# Side-chain changes in a minibinder for a SnoaL-like protein

The target is a SnoaL-like domain-containing protein from Bacteroidota, possibly a single domain of it: MKNLLLLGAVALGFASCTQEAAEPCPPVSEPVGYNVLAEDFPGAVIGNNETVEIWRQYLEYHNDRNFDGIQELDADSIEIYVSDGRFVKGAEEHRAQLEEWLAVEDVRWKPVWGTSIKSPNDTSDGAFVIAVSDLTTVGADSTTRMNNMFTAWIQGGKVQAFWIYDRKFTDKEIGMIEAAESSE

The starting design is a 70-residue minibinder: NEEFKQRLREALIKLIKKAEEGTLTKSEYNLAAYIVMRYGDNDGDYVEFDNAEEMIEAAKKILRKFGFEV

Modelled complex:
Amino acid sequence: MKNLLLLGAVALGFASCTQEAAEPCPPVSEPVGYNVLAEDFPGAVIGNNETVEIWRQYLEYHNDRNFDGIQELDADSIEIYVSDGRFVKGAEEHRAQLEEWLAVEDVRWKPVWGTSIKSPNDTSDGAFVIAVSDLTTVGADSTTRMNNMFTAWIQGGKVQAFWIYDRKFTDKEIGMIEAAESSE
Amino acid sequence: NEEFKQRLREALIKLIKKAEEGTLTKSEYNLAAYIVMRYGDNDGDYVEFDNAEEMIEAAKKILRKFGFEV
Repeated sequence: MKNLLLLGAVALGFASCTQEAAEPCPPVSEPVGYNVLAEDFPGAVIGNNETVEIWRQYLEYHNDRNFDGIQELDADSIEIYVSDGRFVKGAEEHRAQLEEWLAVEDVRWKPVWGTSIKSPNDTSDGAFVIAVSDLTTVGADSTTRMNNMFTAWIQGGKVQAFWIYDRKFTDKEIGMIEAAESSE
Repeated sequence: NEEFKQRLREALIKLIKKAEEGTLTKSEYNLAAYIVMRYGDNDGDYVEFDNAEEMIEAAKKILRKFGFEV
């Protein structure tokens, strides 16, 4: 009797997502990756969509120049690692920086893609968001576009830290983005 | 875009004046560094100023680039 029940439990295990040859299996949440700064890094798994949605709202507040909304989503001790090597600490300093900058430049962030990852051992609502935006700046004679990538630690409904990465889009990438915009 | 040029001019004039007076805030210094990185002859690298006069000259160069008298 007990051995037949154990065989039944094993048979139910065959309904789990495995790497079978006949059909693509849904992704298995196997931890992947490395972090040389972490002792005994356990890998990363897929995070949660709520943190991605918080990041998208955060960008909307930037586009709307809603500094109160940004500050509401900033952790009090937020840490920001700017792509040019600057470091900003604290929600008040971040607000002061944004008010100065966005009074001058006509800048917009249009989301392109994003996801989140977390530690397999993390039972909190936190995750690291990885997201790419089309950063546009309206200049004197033309609009410039940058591939503006972020990694952001979001936890407790607050942006705790983020890292900013920039590069120019290639002409091919600009073409793909513009084609997608036209099909909307 | 003429509206952008006027905002940039007003910002640079303010930053120059505050640099001359020694009254720049941290966010104003960072704005100056950003403007010089973005619109100067840099390759988008980190911008630091050794002193106020270096920042002022860089800001004036950008004003001239956009056609403003300094």

The site on the target comprises a helix running from Glu93 to Val104, strand and loop residues around Arg86 and Glu105, and a loop around Ala140. The binder approaches it mainly with helices 1 and 2. All structures and outcomes here are computed predictions, not measurements.

## 1. Tyr34→Phe

Tyr34, in binder helix 2, lies against target Trp101 and Glu105 and hydrogen-bonds to both. The Phe34 variant is predicted to be a weaker binder than the starting design, and is dropped.

No reliable bound arrangement emerges. Phenylalanine keeps the ring but lacks the hydroxyl, which suggests that the hydrogen bonding matters.

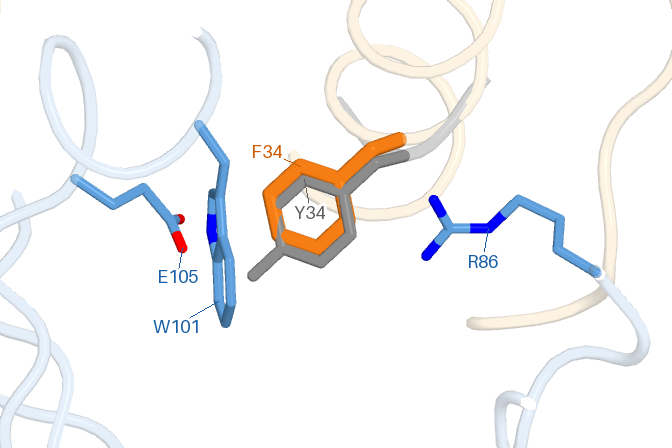
Tyr34→Phe beside target Arg86, Trp101 and Glu105, with the old side chain gray, the new one orange and target residues blue. Each close-up shows one of several predicted models, with close polar atoms joined by dashes; some don't hold up in repeat predictions, and the text doesn't count them.

## 2. Ser27→Ala

Ser27, in binder helix 2, rests against target Ala96. With alanine, predicted engagement improves, and this variant becomes the best design so far.

Ala27 touches both Ala96 and Gln97 of the target, although the hydrogen bonds from binder Asn30 to Gln97 and from binder Tyr34 to Trp101 disappear. Alanine favors a helix more than serine does, and its methyl group probably suits this close approach better than a hydroxyl.

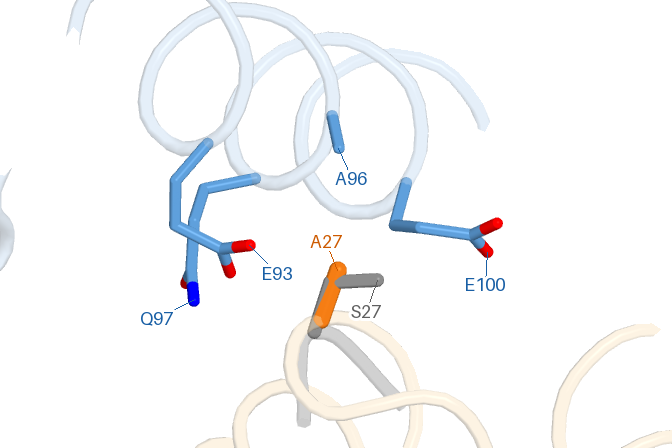
Ser27→Ala facing target Glu93, Ala96, Gln97 and Glu100.

## 3. Leu8→Gly

Leu8, in binder helix 1, only grazes target Val104. In the prediction, glycine appears highly detrimental to binding, so leucine stays.

Gly8 makes no stable contact and the binder shifts. Its Asn1 and Phe4 stop nestling against target Ala140, and its Arg7 loses a hydrogen bond to the target's Val104 backbone. Removing a large hydrophobic side chain and loosening the backbone probably unsettles helix 1.

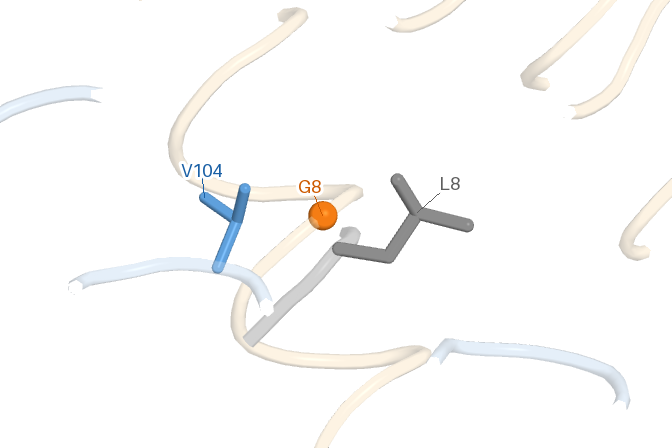
Leu8→Gly near target Val104.

## 4. Arg38→Gln

Arg38, in binder helix 2, forms a salt bridge with target Glu105 and a hydrogen bond with target Thr144. The Gln38 variant is expected to bind much more weakly than the best design so far, and is discarded.

The model finds no convincing complex. Glutamine is shorter and neutral, so this acidic part of the target likely needs arginine's reach, its charge or both.

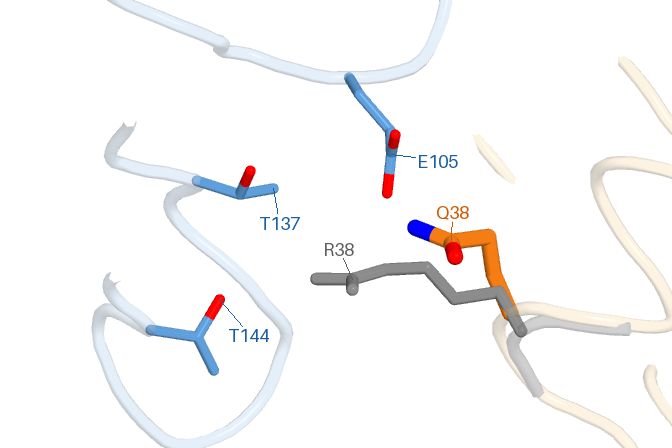
Arg38→Gln laid onto the earlier design's pose, with target Glu105, Thr137 and Thr144.

## 5. Lys26→Phe

Lys26, near the start of binder helix 2, lies alongside target Glu93. Phenylalanine reduces predicted engagement, and lysine is retained.

Phe26 touches the same glutamate, so the contacts alone do not explain the decline. A bulky aromatic ring may be a poor neighbor for a carboxylate.

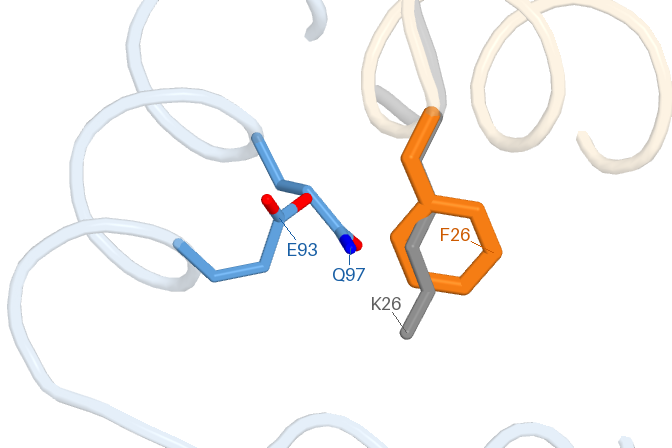
Lys26→Phe near target Glu93 and Gln97.

## 6. Ala11→Val + Ala27→Val

Ala11, in binder helix 1, brushes target Val104, while Ala27 sits against target Ala96 and Gln97. Together the changes appear detrimental to modelled binding, and neither is kept.

Val11 meets Val104 more fully, and Val27 keeps its neighbors while adding a backbone hydrogen bond to Gln97. Binder Phe4 also gains contacts, but binder Arg7 loses its hydrogen bond to Val104, and binder Asn30 parts from Gln97. Valine's β-branching is unfavorable in helices and may disturb the fit, though either change could be responsible.

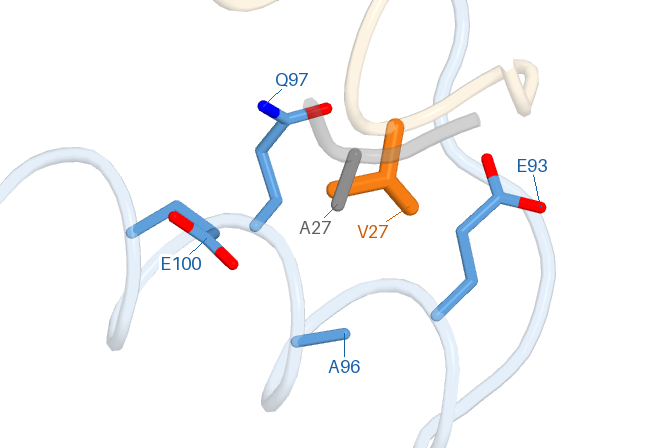
Ala27→Val facing target Glu93, Ala96, Gln97 and Glu100.

## 7. Lys26→Glu + Ala27→Gly

These adjacent binder residues face the target helix, Lys26 at Glu93 and Ala27 at Ala96 and Gln97. The double variant is predicted to be a far weaker binder, and is set aside.

It has no dependable docked position. Glu26 could be repelled by target Glu93, while Gly27 removes a methyl group and makes the helix more flexible. The two effects cannot be separated here.

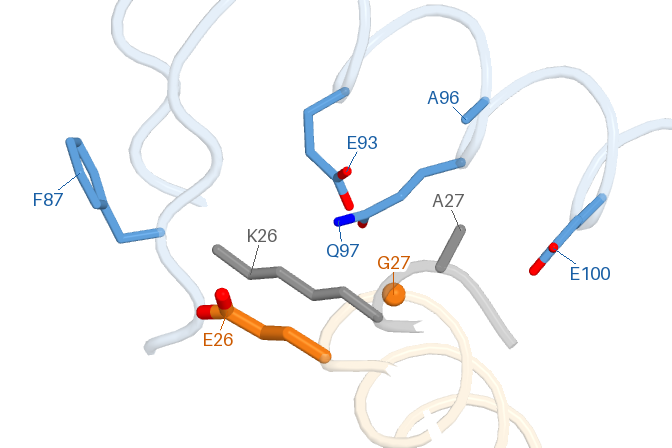
Lys26→Glu + Ala27→Gly near target Glu93, Ala96, Gln97 and Glu100.

## 8. Leu31→Ala + Phe66→Tyr

Leu31, in binder helix 2, leans on target Glu100, and Phe66, in helix 3, touches target Ala140. Computed engagement falls sharply, so the pair is not adopted.

The binder can no longer be placed with confidence. Alanine may leave a gap in the middle of the interface, or the tyrosine hydroxyl may be hard to accommodate; this variant alone cannot say which.

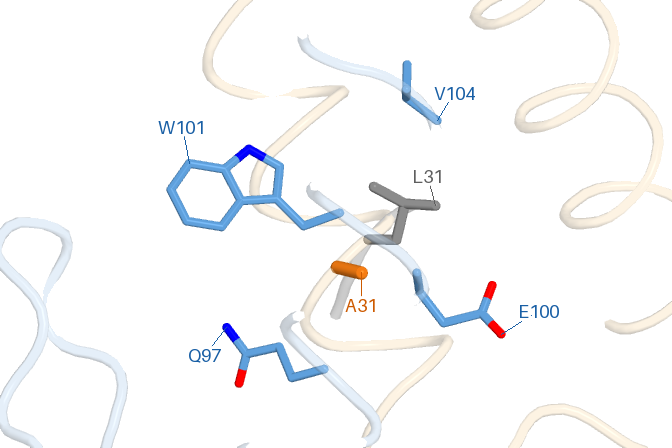
Leu31→Ala opposite target Gln97, Glu100, Trp101 and Val104.

## 9. Ala27→Met

Binder Ala27 fits against target Ala96 and Gln97. Methionine appears strongly detrimental to predicted binding, and alanine remains.

Met27 reaches target Glu93 as well, but distant contacts vanish: binder Asn1 no longer nestles against target Ala140, nor binder Met37 against target Asp84. A long side chain between closely set helices probably pushes the binder out of alignment.

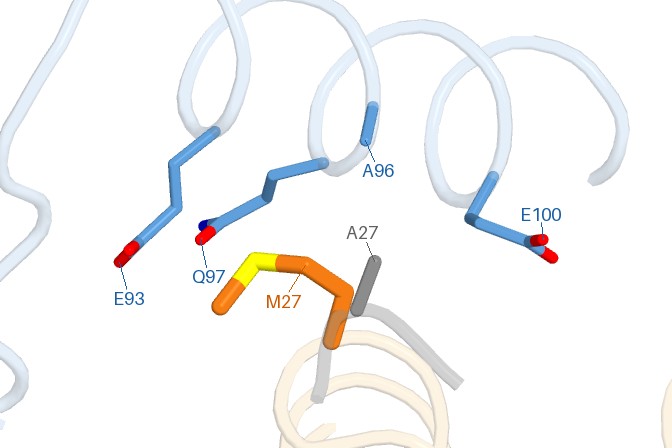
Ala27→Met facing target Glu93, Ala96, Gln97 and Glu100.

## 10. Phe66→Tyr

Binder Phe66, which touches target Ala140, now changes alone. The variant is predicted to be about as effective a binder as the best design so far, which stands.

Tyr66 makes only slight contact with Ala140, apparently at little cost. This points to Leu31→Ala as the main source of the loss in variant 8.

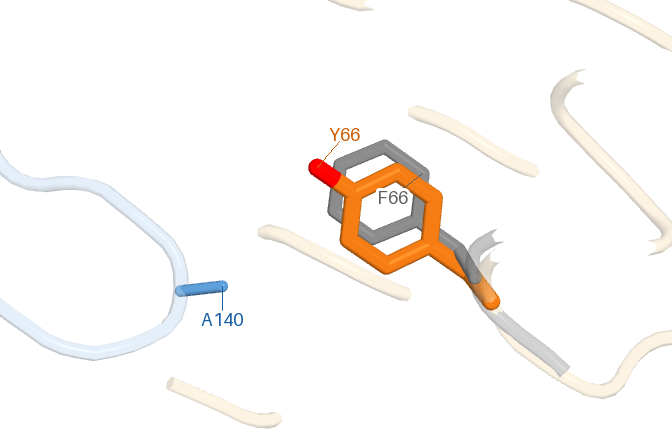
Phe66→Tyr beside target Ala140.

## 11. Lys5→Pro

Lys5, in binder helix 1, also lies against target Ala140. With proline, expected engagement is greatly reduced, and the change is rejected.

No credible complex is obtained. Proline lacks the amide hydrogen needed for helical hydrogen bonding, and here it may distort the segment that meets the target loop.

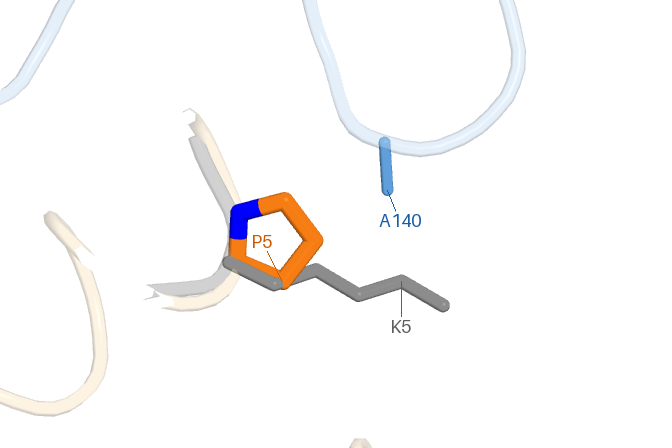
Lys5→Pro laid onto the earlier design's pose, with target Ala140.

## 12. Lys14→Arg + Lys26→Pro

Lys14, in binder helix 1, forms a salt bridge with target Glu100, and Lys26 contacts target Glu93. The pair appears beneficial to predicted binding, and both changes enter the best design so far.

Arg14 preserves the salt bridge, while Pro26 scarcely reaches Glu93. Binder Phe4 gains contacts with target Glu105, Asp106 and Val138, while both it and binder Asn1 let go of Ala140. Arginine may pair better with the glutamate, and proline can stabilize a helix's first turn, but neither change can be credited alone.

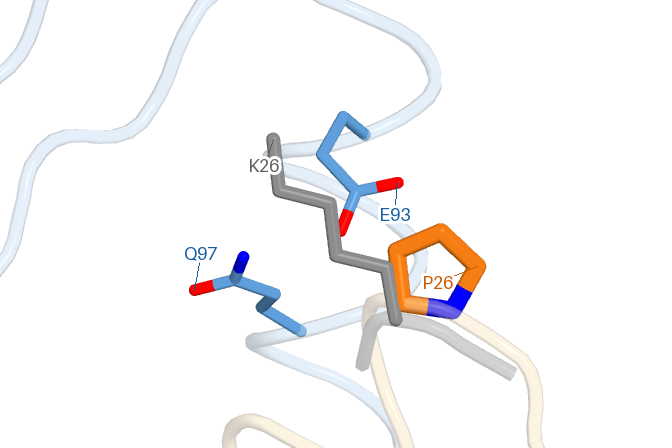
Lys26→Pro near target Glu93 and Gln97.

## 13. Leu8→Met + Leu31→Val

Binder Leu8 now touches target Ala140, and binder Leu31 covers target Glu100 and Val104. This variant is a much weaker binder in the model, so both leucines stay.

Its placement on the target is unresolved. As in variant 8, a shorter side chain at position 31 accompanies a large loss, which suggests that leucine fills necessary space. Met8 may also contribute.

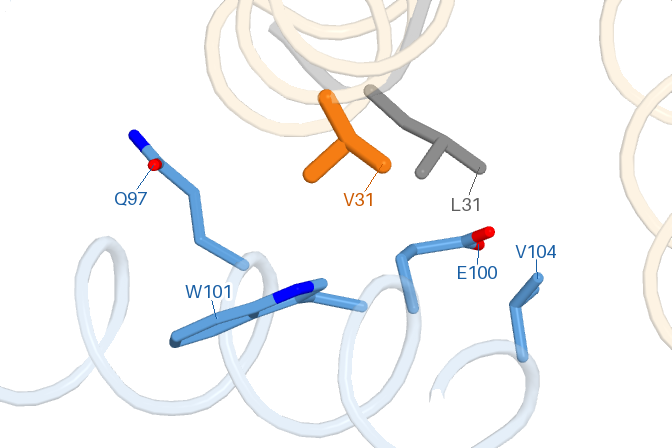
Leu31→Val opposite target Gln97, Glu100, Trp101 and Val104.

## 14. Leu8→Ile

Binder Leu8, next to target Ala140, is replaced by its isomer. Predicted engagement is comparable to that of the best design so far, and leucine is kept.

Ile8 contacts target Val104 instead. Binder Asn1 and Phe4 return to Ala140, while binder Leu31 leaves Val104 and binder Arg38 loses a salt bridge with target Asp141. The gains and losses seem to balance.

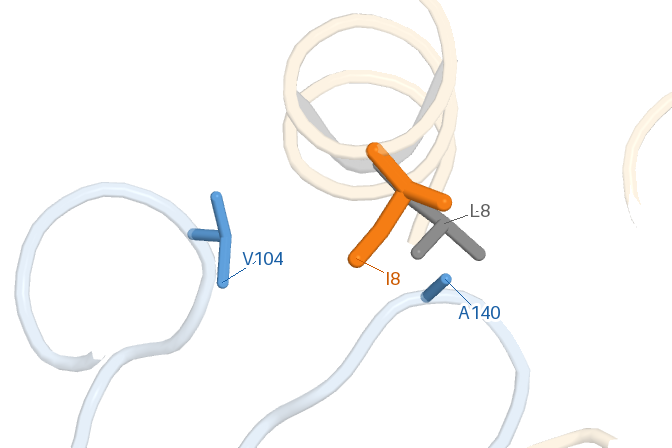
Leu8→Ile near target Val104 and Ala140.

## 15. Phe4→Ile

Phe4, in binder helix 1, lies against target Glu105, Asp106, Val138 and Gly139. Isoleucine appears beneficial to computed binding, and is carried forward.

Ile4 exchanges the Glu105 contact for one with Ala140. Binder Asn1 regains its backbone hydrogen bond to Ala140, and binder Arg7 forms a salt bridge with Asp106. Binder Arg38 gives up target Asp141 but hydrogen-bonds to the target's Ser142 backbone. Although binder Leu8 and Tyr39 also lose contacts, the more compact side chain probably lets helix 1 settle better against the loop.

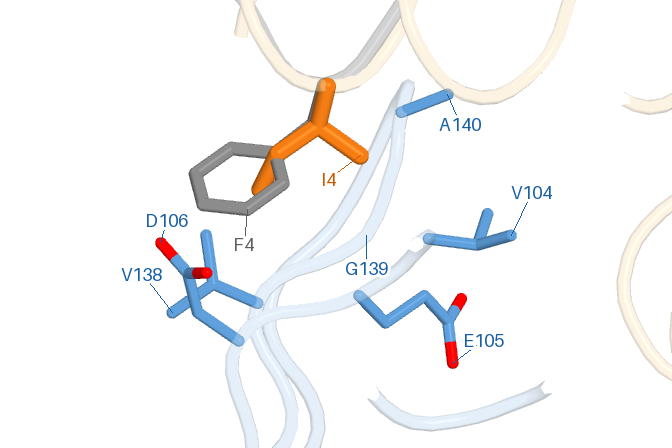
Phe4→Ile among target Glu105, Asp106, Val138, Gly139 and Ala140.

## 16. Met55→Leu

Met55, in binder helix 3, has no lasting contact with the target. The Leu55 variant is expected to bind about equally well, and methionine stays.

Leucine likewise remains clear of the target, so a neutral result is unsurprising. Elsewhere, binder Arg7 gains a hydrogen bond to the target's Val104 backbone, and binder Lys65 loses a salt bridge with target Asp141.

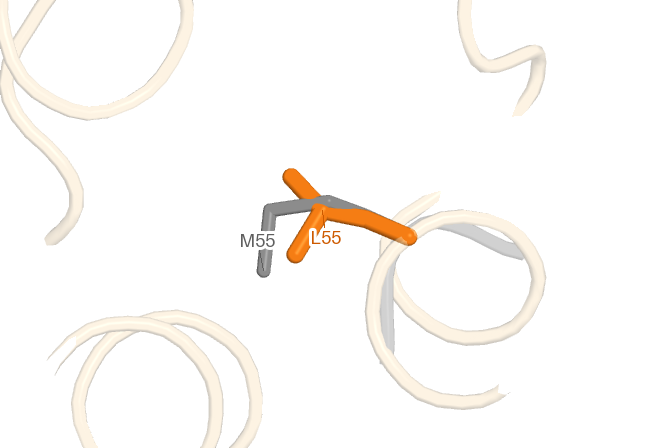
Met55→Leu, with no target residue close enough to be drawn.

## 17. Leu8→Ile

With Ile4 in place, binder Leu8 rests on target Val104. Isoleucine again leaves predicted engagement essentially unchanged, and is not adopted.

Ile8 lightly touches target Val104 and Ala140. Binder Tyr39 gains contact with target Glu105, while Ile4 leaves target Asp106 and Arg38 loses its hydrogen bonds to target Ser142. Hydrophobic bulk at position 8 seems to matter more than the choice of isomer.

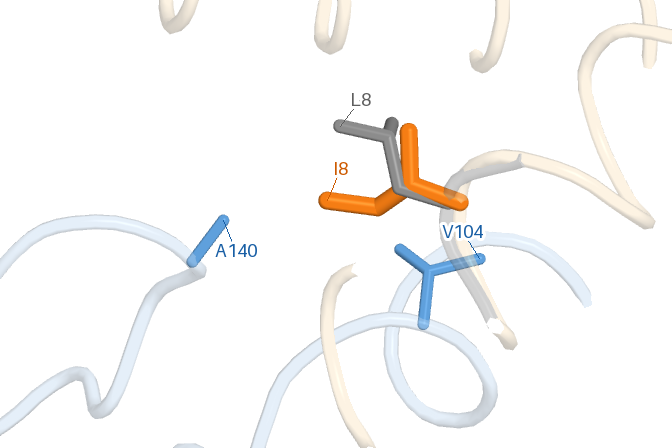
Leu8→Ile in the Ile4 design, near target Val104 and Ala140.

## 18. Ile35→Leu

Ile35, in binder helix 2, makes no persistent target contact. Leucine appears inconsequential for predicted binding, so isoleucine remains.

Leu35 just reaches target Val104, probably too lightly to matter.

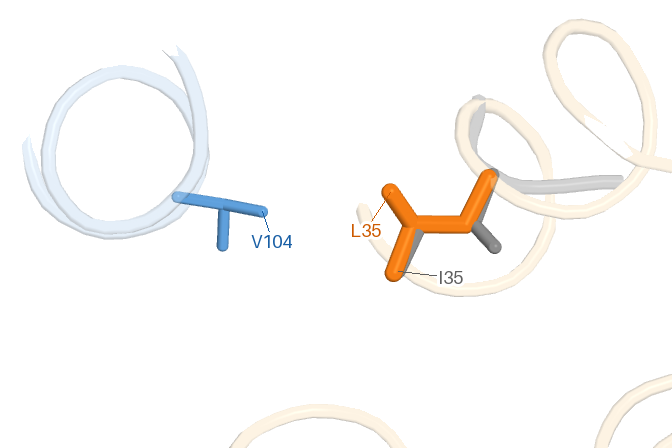
Ile35→Leu near target Val104.

## The final design and what the target wants

The best design overall is variant 15, which carries Phe4→Ile + Lys14→Arg + Lys26→Pro + Ser27→Ala: NEEIKQRLREALIRLIKKAEEGTLTPAEYNLAAYIVMRYGDNDGDYVEFDNAEEMIEAAKKILRKFGFEV

It is predicted to bind far better than the starting design, and its interface is modelled with confidence.

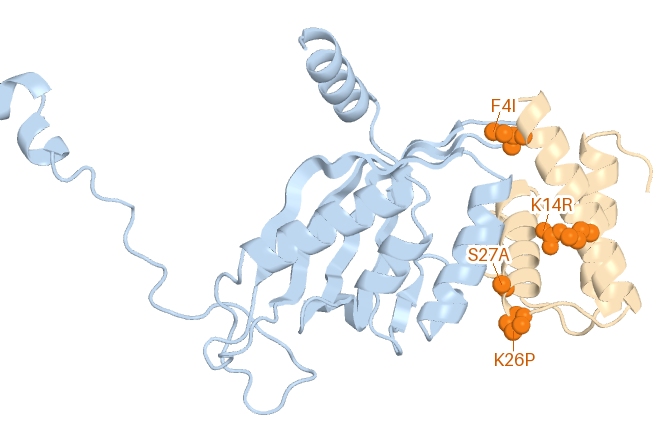
The final complex, with the target pale blue, the binder pale orange and side chains that differ from the start as orange spheres.

Along binder helix 2, the predictions favor a small alanine at position 27 against target Ala96 and Gln97, and a full-length leucine at 31 over Glu100 and Val104. They favor Tyr34, with its hydroxyl, at target Trp101 and Glu105, and the long, positive Arg38 at Glu105. Binder Asn30, Met37, Tyr39 and Tyr46 extend the interface, but their requirements are untested.

Along helix 1, the predictions favor isoleucine over phenylalanine at position 4, beside the target's Ala140 loop, and leucine or isoleucine at 8. Arg14, opposite target Glu100, is supported only in combination with Pro26. The conservative changes at binder positions 35, 55 and 66 make little predicted difference.

The predictions argue against glycine at 8, proline at 5, phenylalanine at 26 or 34, glutamine at 38, a long side chain at 27 and, less directly, a shortened one at 31. Added contacts alone are a poor guide: the favored side chains seem to be those that let both binder helices sit against the target together.